Side-chain changes in a minibinder against a STAS domain

The target is a STAS domain-containing protein from Pseudomonadota.

Target sequence: MNGKNAQMFEIQLGPSGEVVMAGRLDATQCDGALRFLEAVAAPRVIDLARLEYIASSGLRVFLLTQKRVRGSGAGLRLINVPPQIHDIFRYAGFDRIIDMSRAAG

Starting binder: NEEEEEEEEEEEEEEIIDLLINRYEKVFDAIDAAKKKAKAKGKEEAAEEEEMKLALKLLKANKEVVEKLLEKKKKQ

Co-folded model of the target and the binder:
Amino acid sequence: MNGKNAQMFEIQLGPSGEVVMAGRLDATQCDGALRFLEAVAAPRVIDLARLEYIASSGLRVFLLTQKRVRGSGAGLRLINVPPQIHDIFRYAGFDRIIDMSRAAG
Amino acid sequence: NEEEEEEEEEEEEEEIIDLLINRYEKVFDAIDAAKKKAKAKGKEEAAEEEEMKLALKLLKANKEVVEKLLEKKKKQ
């Protein structure tokens, strides 16, 4: 069986300067995601509309980034958080420490 | 001075958020330590699903403490 994951992880800057994540933020993608976020001068908004999956190490990526960004500003805002991902964040209590909003529809 | 009181409450909430972030960081340190301890005992590395189960268990317990601390702080 071809082992290719259909939901390849992508992270990039969007047209308004937001960080856009898509696909599966699994354990193998977390170091790359963290390095991308560290290279962005002031990542304030992360659009999660197309994020399909997050591993436990992916939760740490958001925590470490929030800690860094709050040290130099107002912190992150996560937008368009899909219901499944939002449930994970709420279960873990991350909604108390990171500003986030669910997808509108 | 009501505006100054509201400003002080917001500053206290920001300090609490930073303390909570540090608390969450220590939970992830504990998760890493548990994974290293299991590996040192020769156990196979857990599948990603099992690692998430462990992480969510510890994070949920931490969330309950965090919510109690936030509730207690507002009453003081």
């Amino acid at each position: 069986m071809n082992g290719k994951n259909a939901q390849m992880f992508e992270i990039q800057l969007g047209p308004s300067g937001e960080v856009v994540m898509a696909g599966r933020l699994d354990a193998t993608q977390c170091d790359g995601a963290l390095r991308f976020l560290e290279a962005v001068a002031a990542p304030r908004v992360i659009d999660l509309a197309r994020l399909e999956y997050i591993a436990s190490s992916g939760l740490r990526v958001f925590l470490l980034t929030q800690k860094r960004v709050r040290g130099s500003g107002a912190g992150l805002r996560l937008i368009n958080v899909p219901p499944q991902i939002h449930d994970i964040f709420r279960y873990a209590g991350f909604d108390r420490i990171i500003d986030m909003s669910r997808a509108a529809g | 001075n009501e505006e100054e009181e509201e400003e002080e409450e917001e500053e206290e909430e920001e300090e609490i958020i930073d303390l909570l972030i540090n608390r969450y960081e220590k939970v992830f340190d504990a998760i890493d330590a548990a994974k290293k301890k299991a590996k040192a005992k020769g156990k196979e590395e857990a599948a990603e699903e099992e690692e998430m189960k462990l992480a969510l268990k510890l994070l949920k317990a931490n969330k309950e403490v965090v919510e109690k601390l936030l509730e207690k702080k507002k009453k003081q």

All structures and binding outcomes here are computational predictions, and none has been measured.

Predicted affinity after Ile21Val+Glu25Lys stands far below that of the starting design, which remains the reference. In the binder's first helix, the shorter Val21 still touches target Leu63 and Lys67 but no longer reaches Ile97. Lys25 gives up the salt bridge from Glu25 to target Lys67, putting a positive charge where a negative one was complementary.

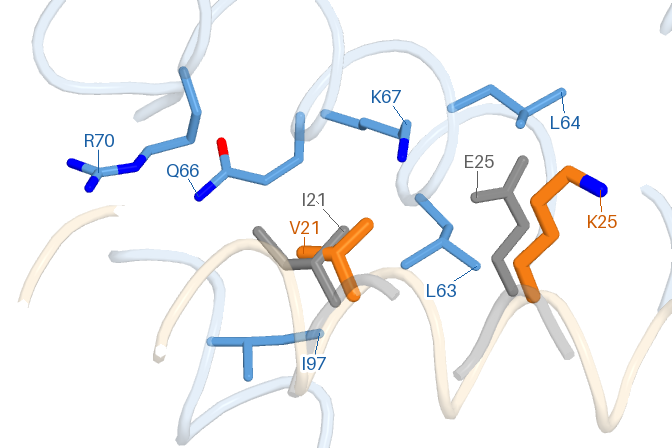
Ile21Val+Glu25Lys near target Leu63, Lys67 and Ile97, with old side chains gray, new ones orange and target residues blue. Only one of the repeated predictions is pictured each time, with dashes for its possible hydrogen bonds; the description keeps to bonds found in a majority of the models.

With Asp18Asn+Lys63Arg, computed affinity holds steady, and the reference is unchanged. Asn18 trades a salt bridge to target Arg70 for a hydrogen bond. In the second helix, Arg63 repeats the lysine's hydrogen bond to the target's Arg90 backbone and its packing on Ala92 and Gly93.

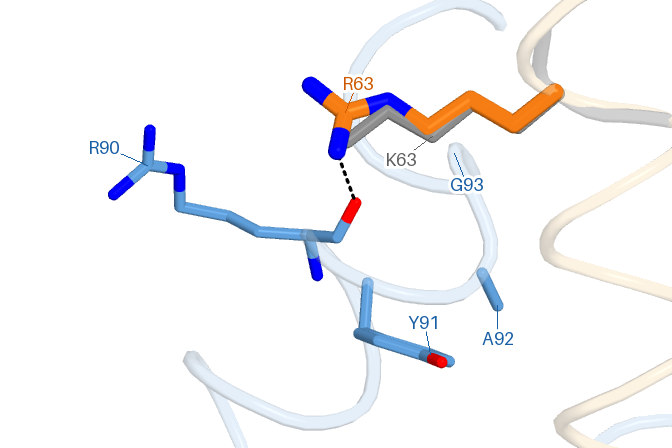
Lys63Arg beside target Arg90, Tyr91, Ala92 and Gly93.

The Tyr24Ile+Phe28Thr variant is predicted to bind worse and is set aside. Tyr24 lies against target Leu63, Phe94 and Ile97 and hydrogen-bonds to the backbone of Ala92 and Gly93, while Phe28 covers target Leu59, Arg60, Leu63 and Phe94. Without these rings the binder shifts: Ile24 moves to target Leu59 and Arg60, and Thr28 only grazes the surface. The smaller side chains probably cannot fill this hydrophobic patch.

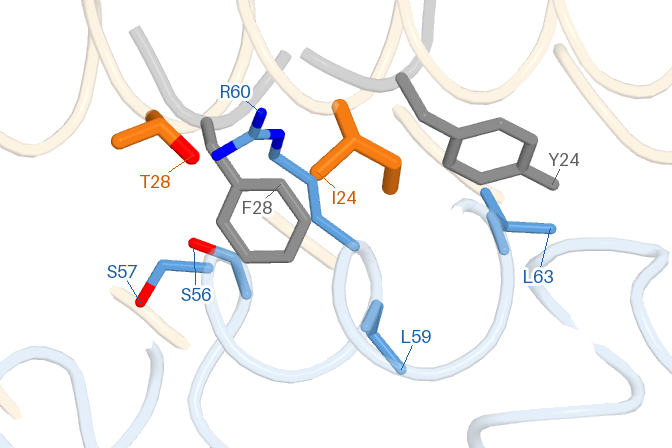
Tyr24Ile+Phe28Thr near target Ser56, Leu59, Arg60 and Leu63, with the old binder laid onto the new pose.

The model suggests that Glu48Leu+Lys63Glu leaves affinity far lower than before, with no reliable bound arrangement. In the reference, Glu48 hydrogen-bonds to target Tyr53 and the Ala27 backbone, which a leucine side chain cannot do. Glu63 likewise cannot donate the lysine's hydrogen bond to the target backbone. Either loss could be responsible.

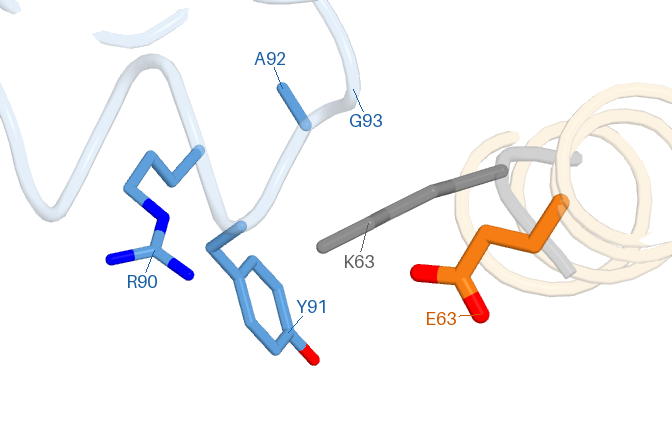
Lys63Glu beside target Arg90, Ala92 and Gly93.

Expected affinity after Met52Gln+Lys60Met falls below that of the reference. Gln52 gains hydrogen bonds to target Ser56 but loses the methionine's packing on Leu59, and the binder's Glu48 loses its hydrogen bonds. Met60 rests on target Tyr91 as the lysine did, so position 52 is the likelier cause.

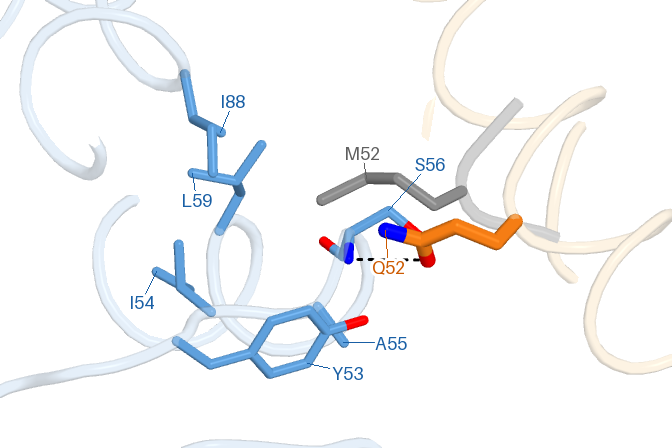
Met52Gln among target Ala55, Ser56, Leu59 and Ile88.

When the binder carries Tyr24Leu+Glu48Val, its modelled affinity drops sharply. Leu24 retains target Leu63 and Phe94 but misses Ile97 and has no hydroxyl to offer the backbone of Ala92 and Gly93. Val48 makes no lasting contact, so polar anchoring is lost on both helices.

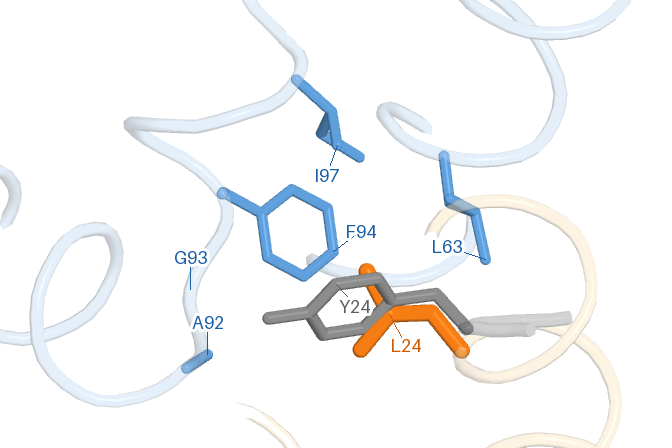
Tyr24Leu facing target Leu63, Ala92, Gly93, Phe94 and Ile97.

The Ile21Ala+Glu48Asp variant is also expected to bind far worse. Ala21 keeps only target Lys67, losing Leu63 and Ile97. Asp48 preserves the charge but, one carbon shorter, merely brushes target Asp26, Tyr53 and Ala55. Reach may therefore matter at both positions.

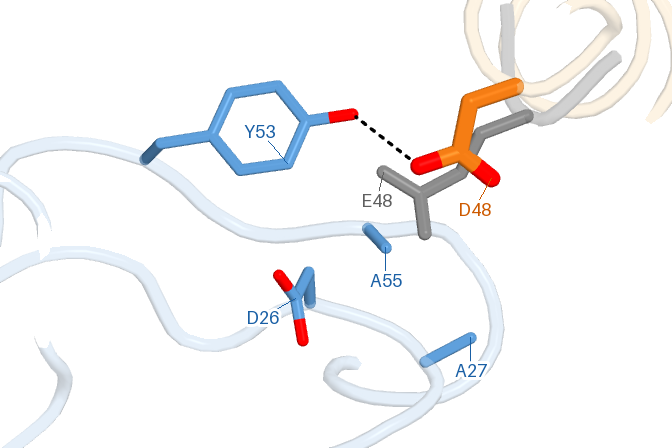
Glu48Asp near target Asp26, Ala27, Tyr53 and Ala55.

Calculations for Phe28Gln+Glu48Ile put affinity much lower than before and yield no dependable placement of the binder. A polar amide replaces the ring that covered target Leu59, Leu63 and Phe94, while a hydrocarbon replaces the hydrogen-bonding glutamate. Each plausibly mismatches its surroundings.

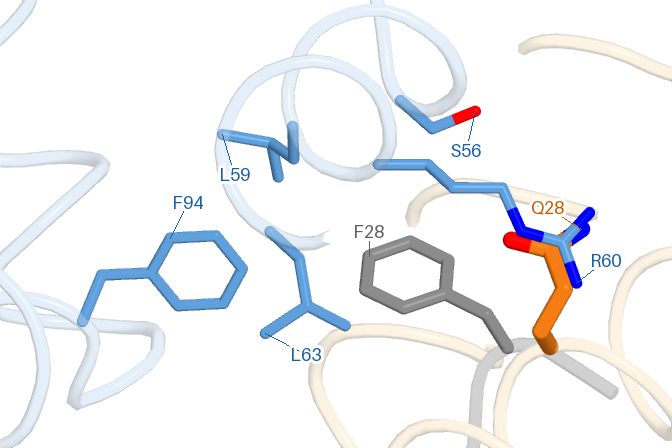
Phe28Gln near target Leu59, Arg60, Leu63 and Phe94, with the variant laid onto the earlier design's pose.

Predicted affinity after Glu25Tyr+Leu56Met is below that of the reference, still the starting design. Tyr25 spreads across target Leu63, Leu64 and Lys67, and Met56 extends from target Tyr91 to Ile88 and Ala92. The added packing may fail to repay the lost salt bridge to Lys67, though the methionine could carry its own cost.

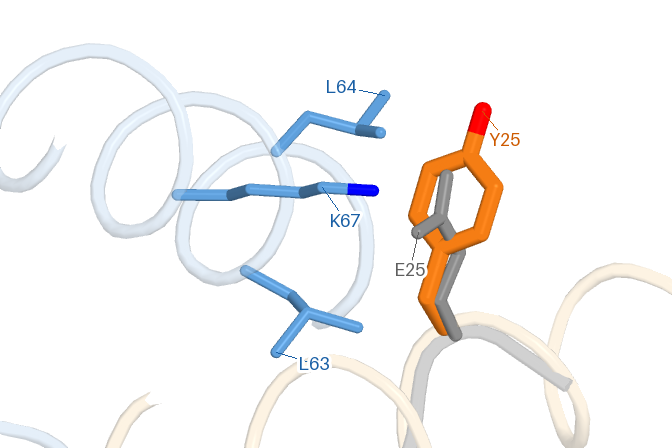
Glu25Tyr against target Leu63, Leu64 and Lys67.

Through Ala55Leu alone, computed affinity rises, and this variant becomes the reference. The binder's Ala55 hardly reaches target Ser56, whereas leucine packs against it. Nearby, Glu48 now hydrogen-bonds to that serine's side chain and backbone, and binder Leu56 gains target Ala92. Filling the gap seems to seat the second helix better, outweighing the lost links from Tyr24 to target Gly93 and from Asp32 to target Arg60.

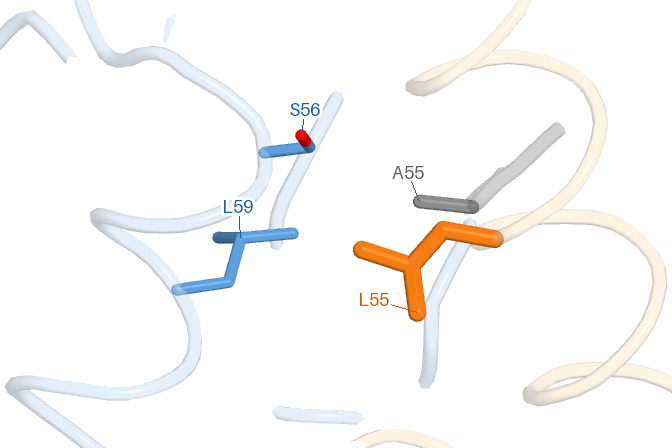
Ala55Leu beside target Ser56 and Leu59.

The Glu51Thr+Lys60Leu variant is predicted to bind about as well as the new reference and is not carried forward. Position 51 only skims target Ser56 with either side chain, and Leu60 loosens the lysine's contact with target Tyr91. Both positions appear peripheral.

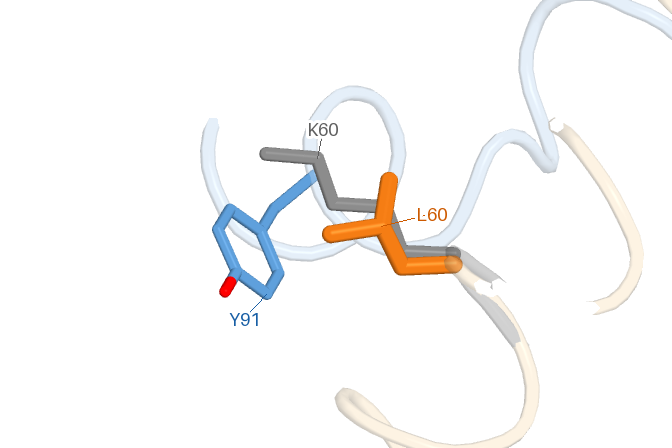
Lys60Leu next to target Tyr91.

The model indicates that Glu25Asp+Leu56Val leaves affinity far lower, and it cannot place the binder with confidence. Both side chains are shortened. Aspartate may fall short of target Lys67, and valine may lose the leucine's hold on target Tyr91 and Ala92. Both also favor helices less than the residues they replace.

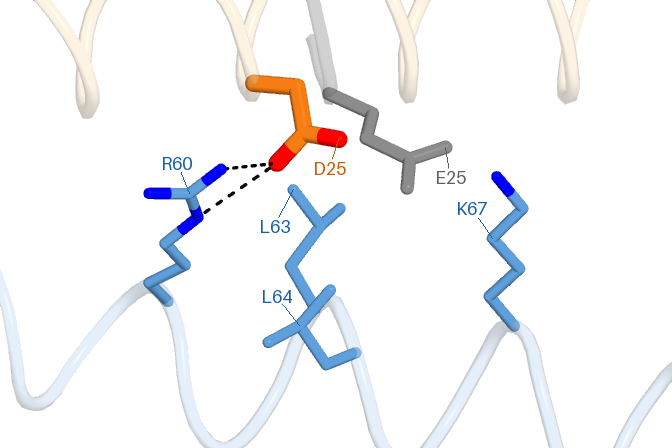
Glu25Asp near target Arg60, Leu63, Leu64 and Lys67.

Expected affinity after Asp18Glu+Glu48Thr stands far below that of the reference, again without a trustworthy bound structure. Glu18 retains the charge that paired with target Arg70, whereas threonine is probably too short to reproduce the bonds from Glu48 to target Ser56. Suspicion falls on position 48, although its mutations have always come with a second change.

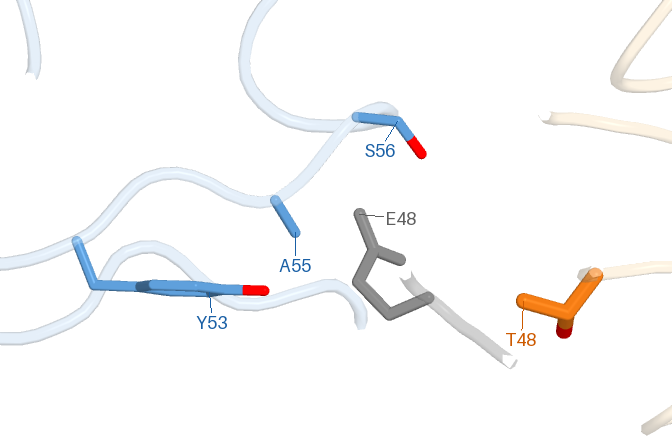
Glu48Thr near target Tyr53, Ala55 and Ser56, with the variant laid onto the earlier design's pose.

With Glu13Lys+Lys63Arg, modelled affinity rises, and both mutations join Ala55Leu in the reference. Position 13 has no persistent target contact before or after. Arg63 keeps the packing on target Gly93 and adds a hydrogen bond to the Ala92 backbone, despite approaching the like charge of target Arg96. That bond may help, but Lys63Arg brought no gain alongside Asp18Asn, so neither mutation can take sole credit.

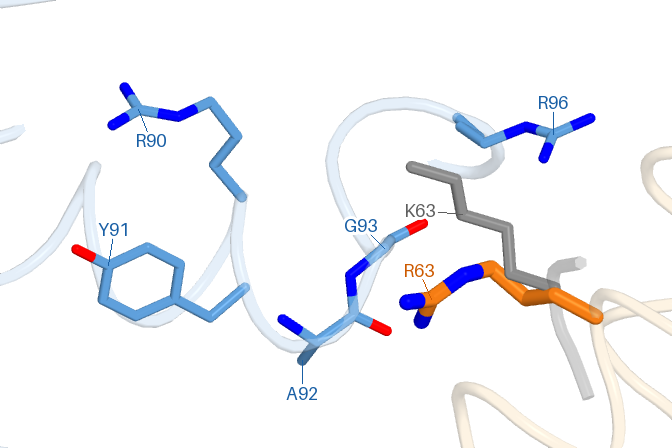
Lys63Arg among target Arg90, Ala92, Gly93 and Arg96.

The Met52Gln variant, now a single mutation, is predicted to bind far worse. Methionine packs on target Ser56, Leu59 and Ile88, whereas glutamine hydrogen-bonds to target Tyr53 and the Ile54 backbone. The binder shifts, and its Ile21 and Tyr24 lose target Ile97. As in the earlier round with this mutation, new hydrogen bonds apparently cannot replace nonpolar packing here.

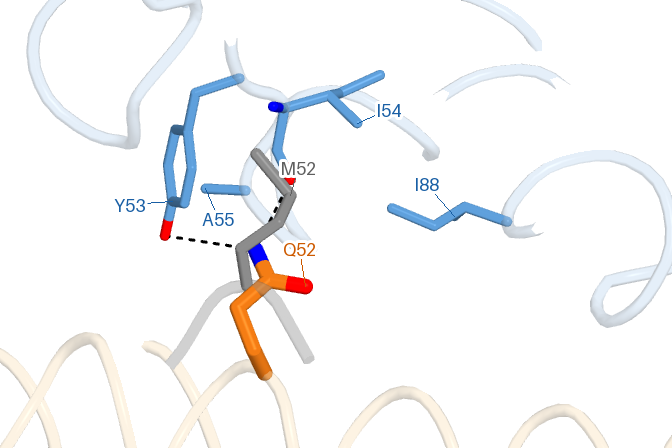
Met52Gln near target Tyr53, Ile54, Ala55 and Ile88, with the old binder laid onto the new pose.

The calculations suggest that Glu50Val+Leu56Ile leaves affinity much lower than before. Position 50 stays clear of the target, while Ile56 keeps target Tyr91 but loses Ala92. The binder moves, breaking the salt bridge from Asp18 to target Arg70. Leucine's shape may fit best at position 56, although an indirect effect of Val50 cannot be excluded.

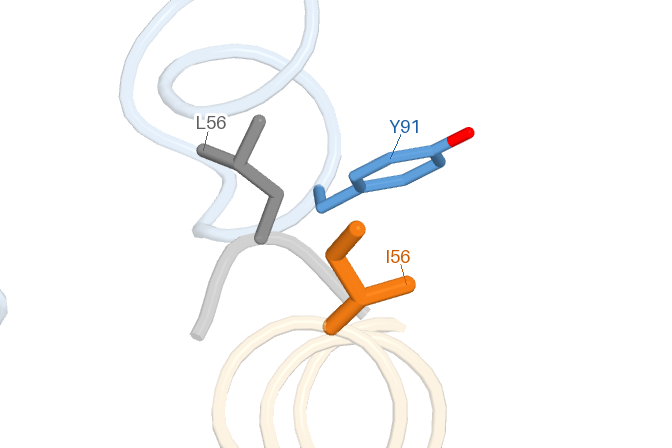
Leu56Ile beside target Tyr91, with the old binder laid onto the new pose.

The best design overall is therefore Glu13Lys+Ala55Leu+Lys63Arg, which has a confidently modelled interface and is predicted to bind far better than the starting design.

Final binder: NEEEEEEEEEEEKEEIIDLLINRYEKVFDAIDAAKKKAKAKGKEEAAEEEEMKLLLKLLKANREVVEKLLEKKKKQ

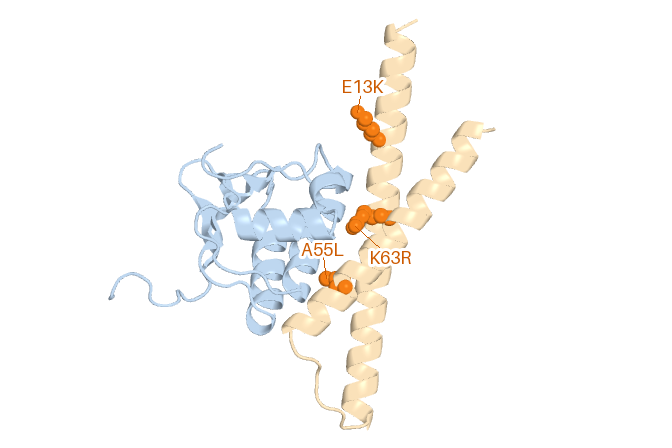
The whole final complex, with the target pale blue, the binder pale orange and side chains that differ from the start as orange spheres.

For this target, the predictions favor large nonpolar side chains over the patch formed by its Leu59, Leu63, Ile88, Phe94 and Ile97. The binder supplies Ile21, Tyr24, Phe28 and Met52, with the tyrosine also bonding to the target backbone. Binder Leu55 fills the space by target Ser56, and binder Leu56 fits against target Tyr91 and Ala92.

Around this core, the predictions favor acidic residues facing the target's positive charges: Glu14 and Asp18 at Arg70, Glu25 at Lys67, Asp29 at Arg60 and Glu67 at Arg96. They also favor a full-length glutamate at binder position 48 and a long, basic hydrogen-bond donor at 63, while binder positions 51 and 60 appear tolerant. The changes to avoid are shrinking the core residues, making position 52 polar, replacing Glu25 or Glu48, and placing valine or isoleucine at 56. Only Ala55Leu and Met52Gln are tested alone, so the other preferences are inferred from paired mutations and modelled contacts.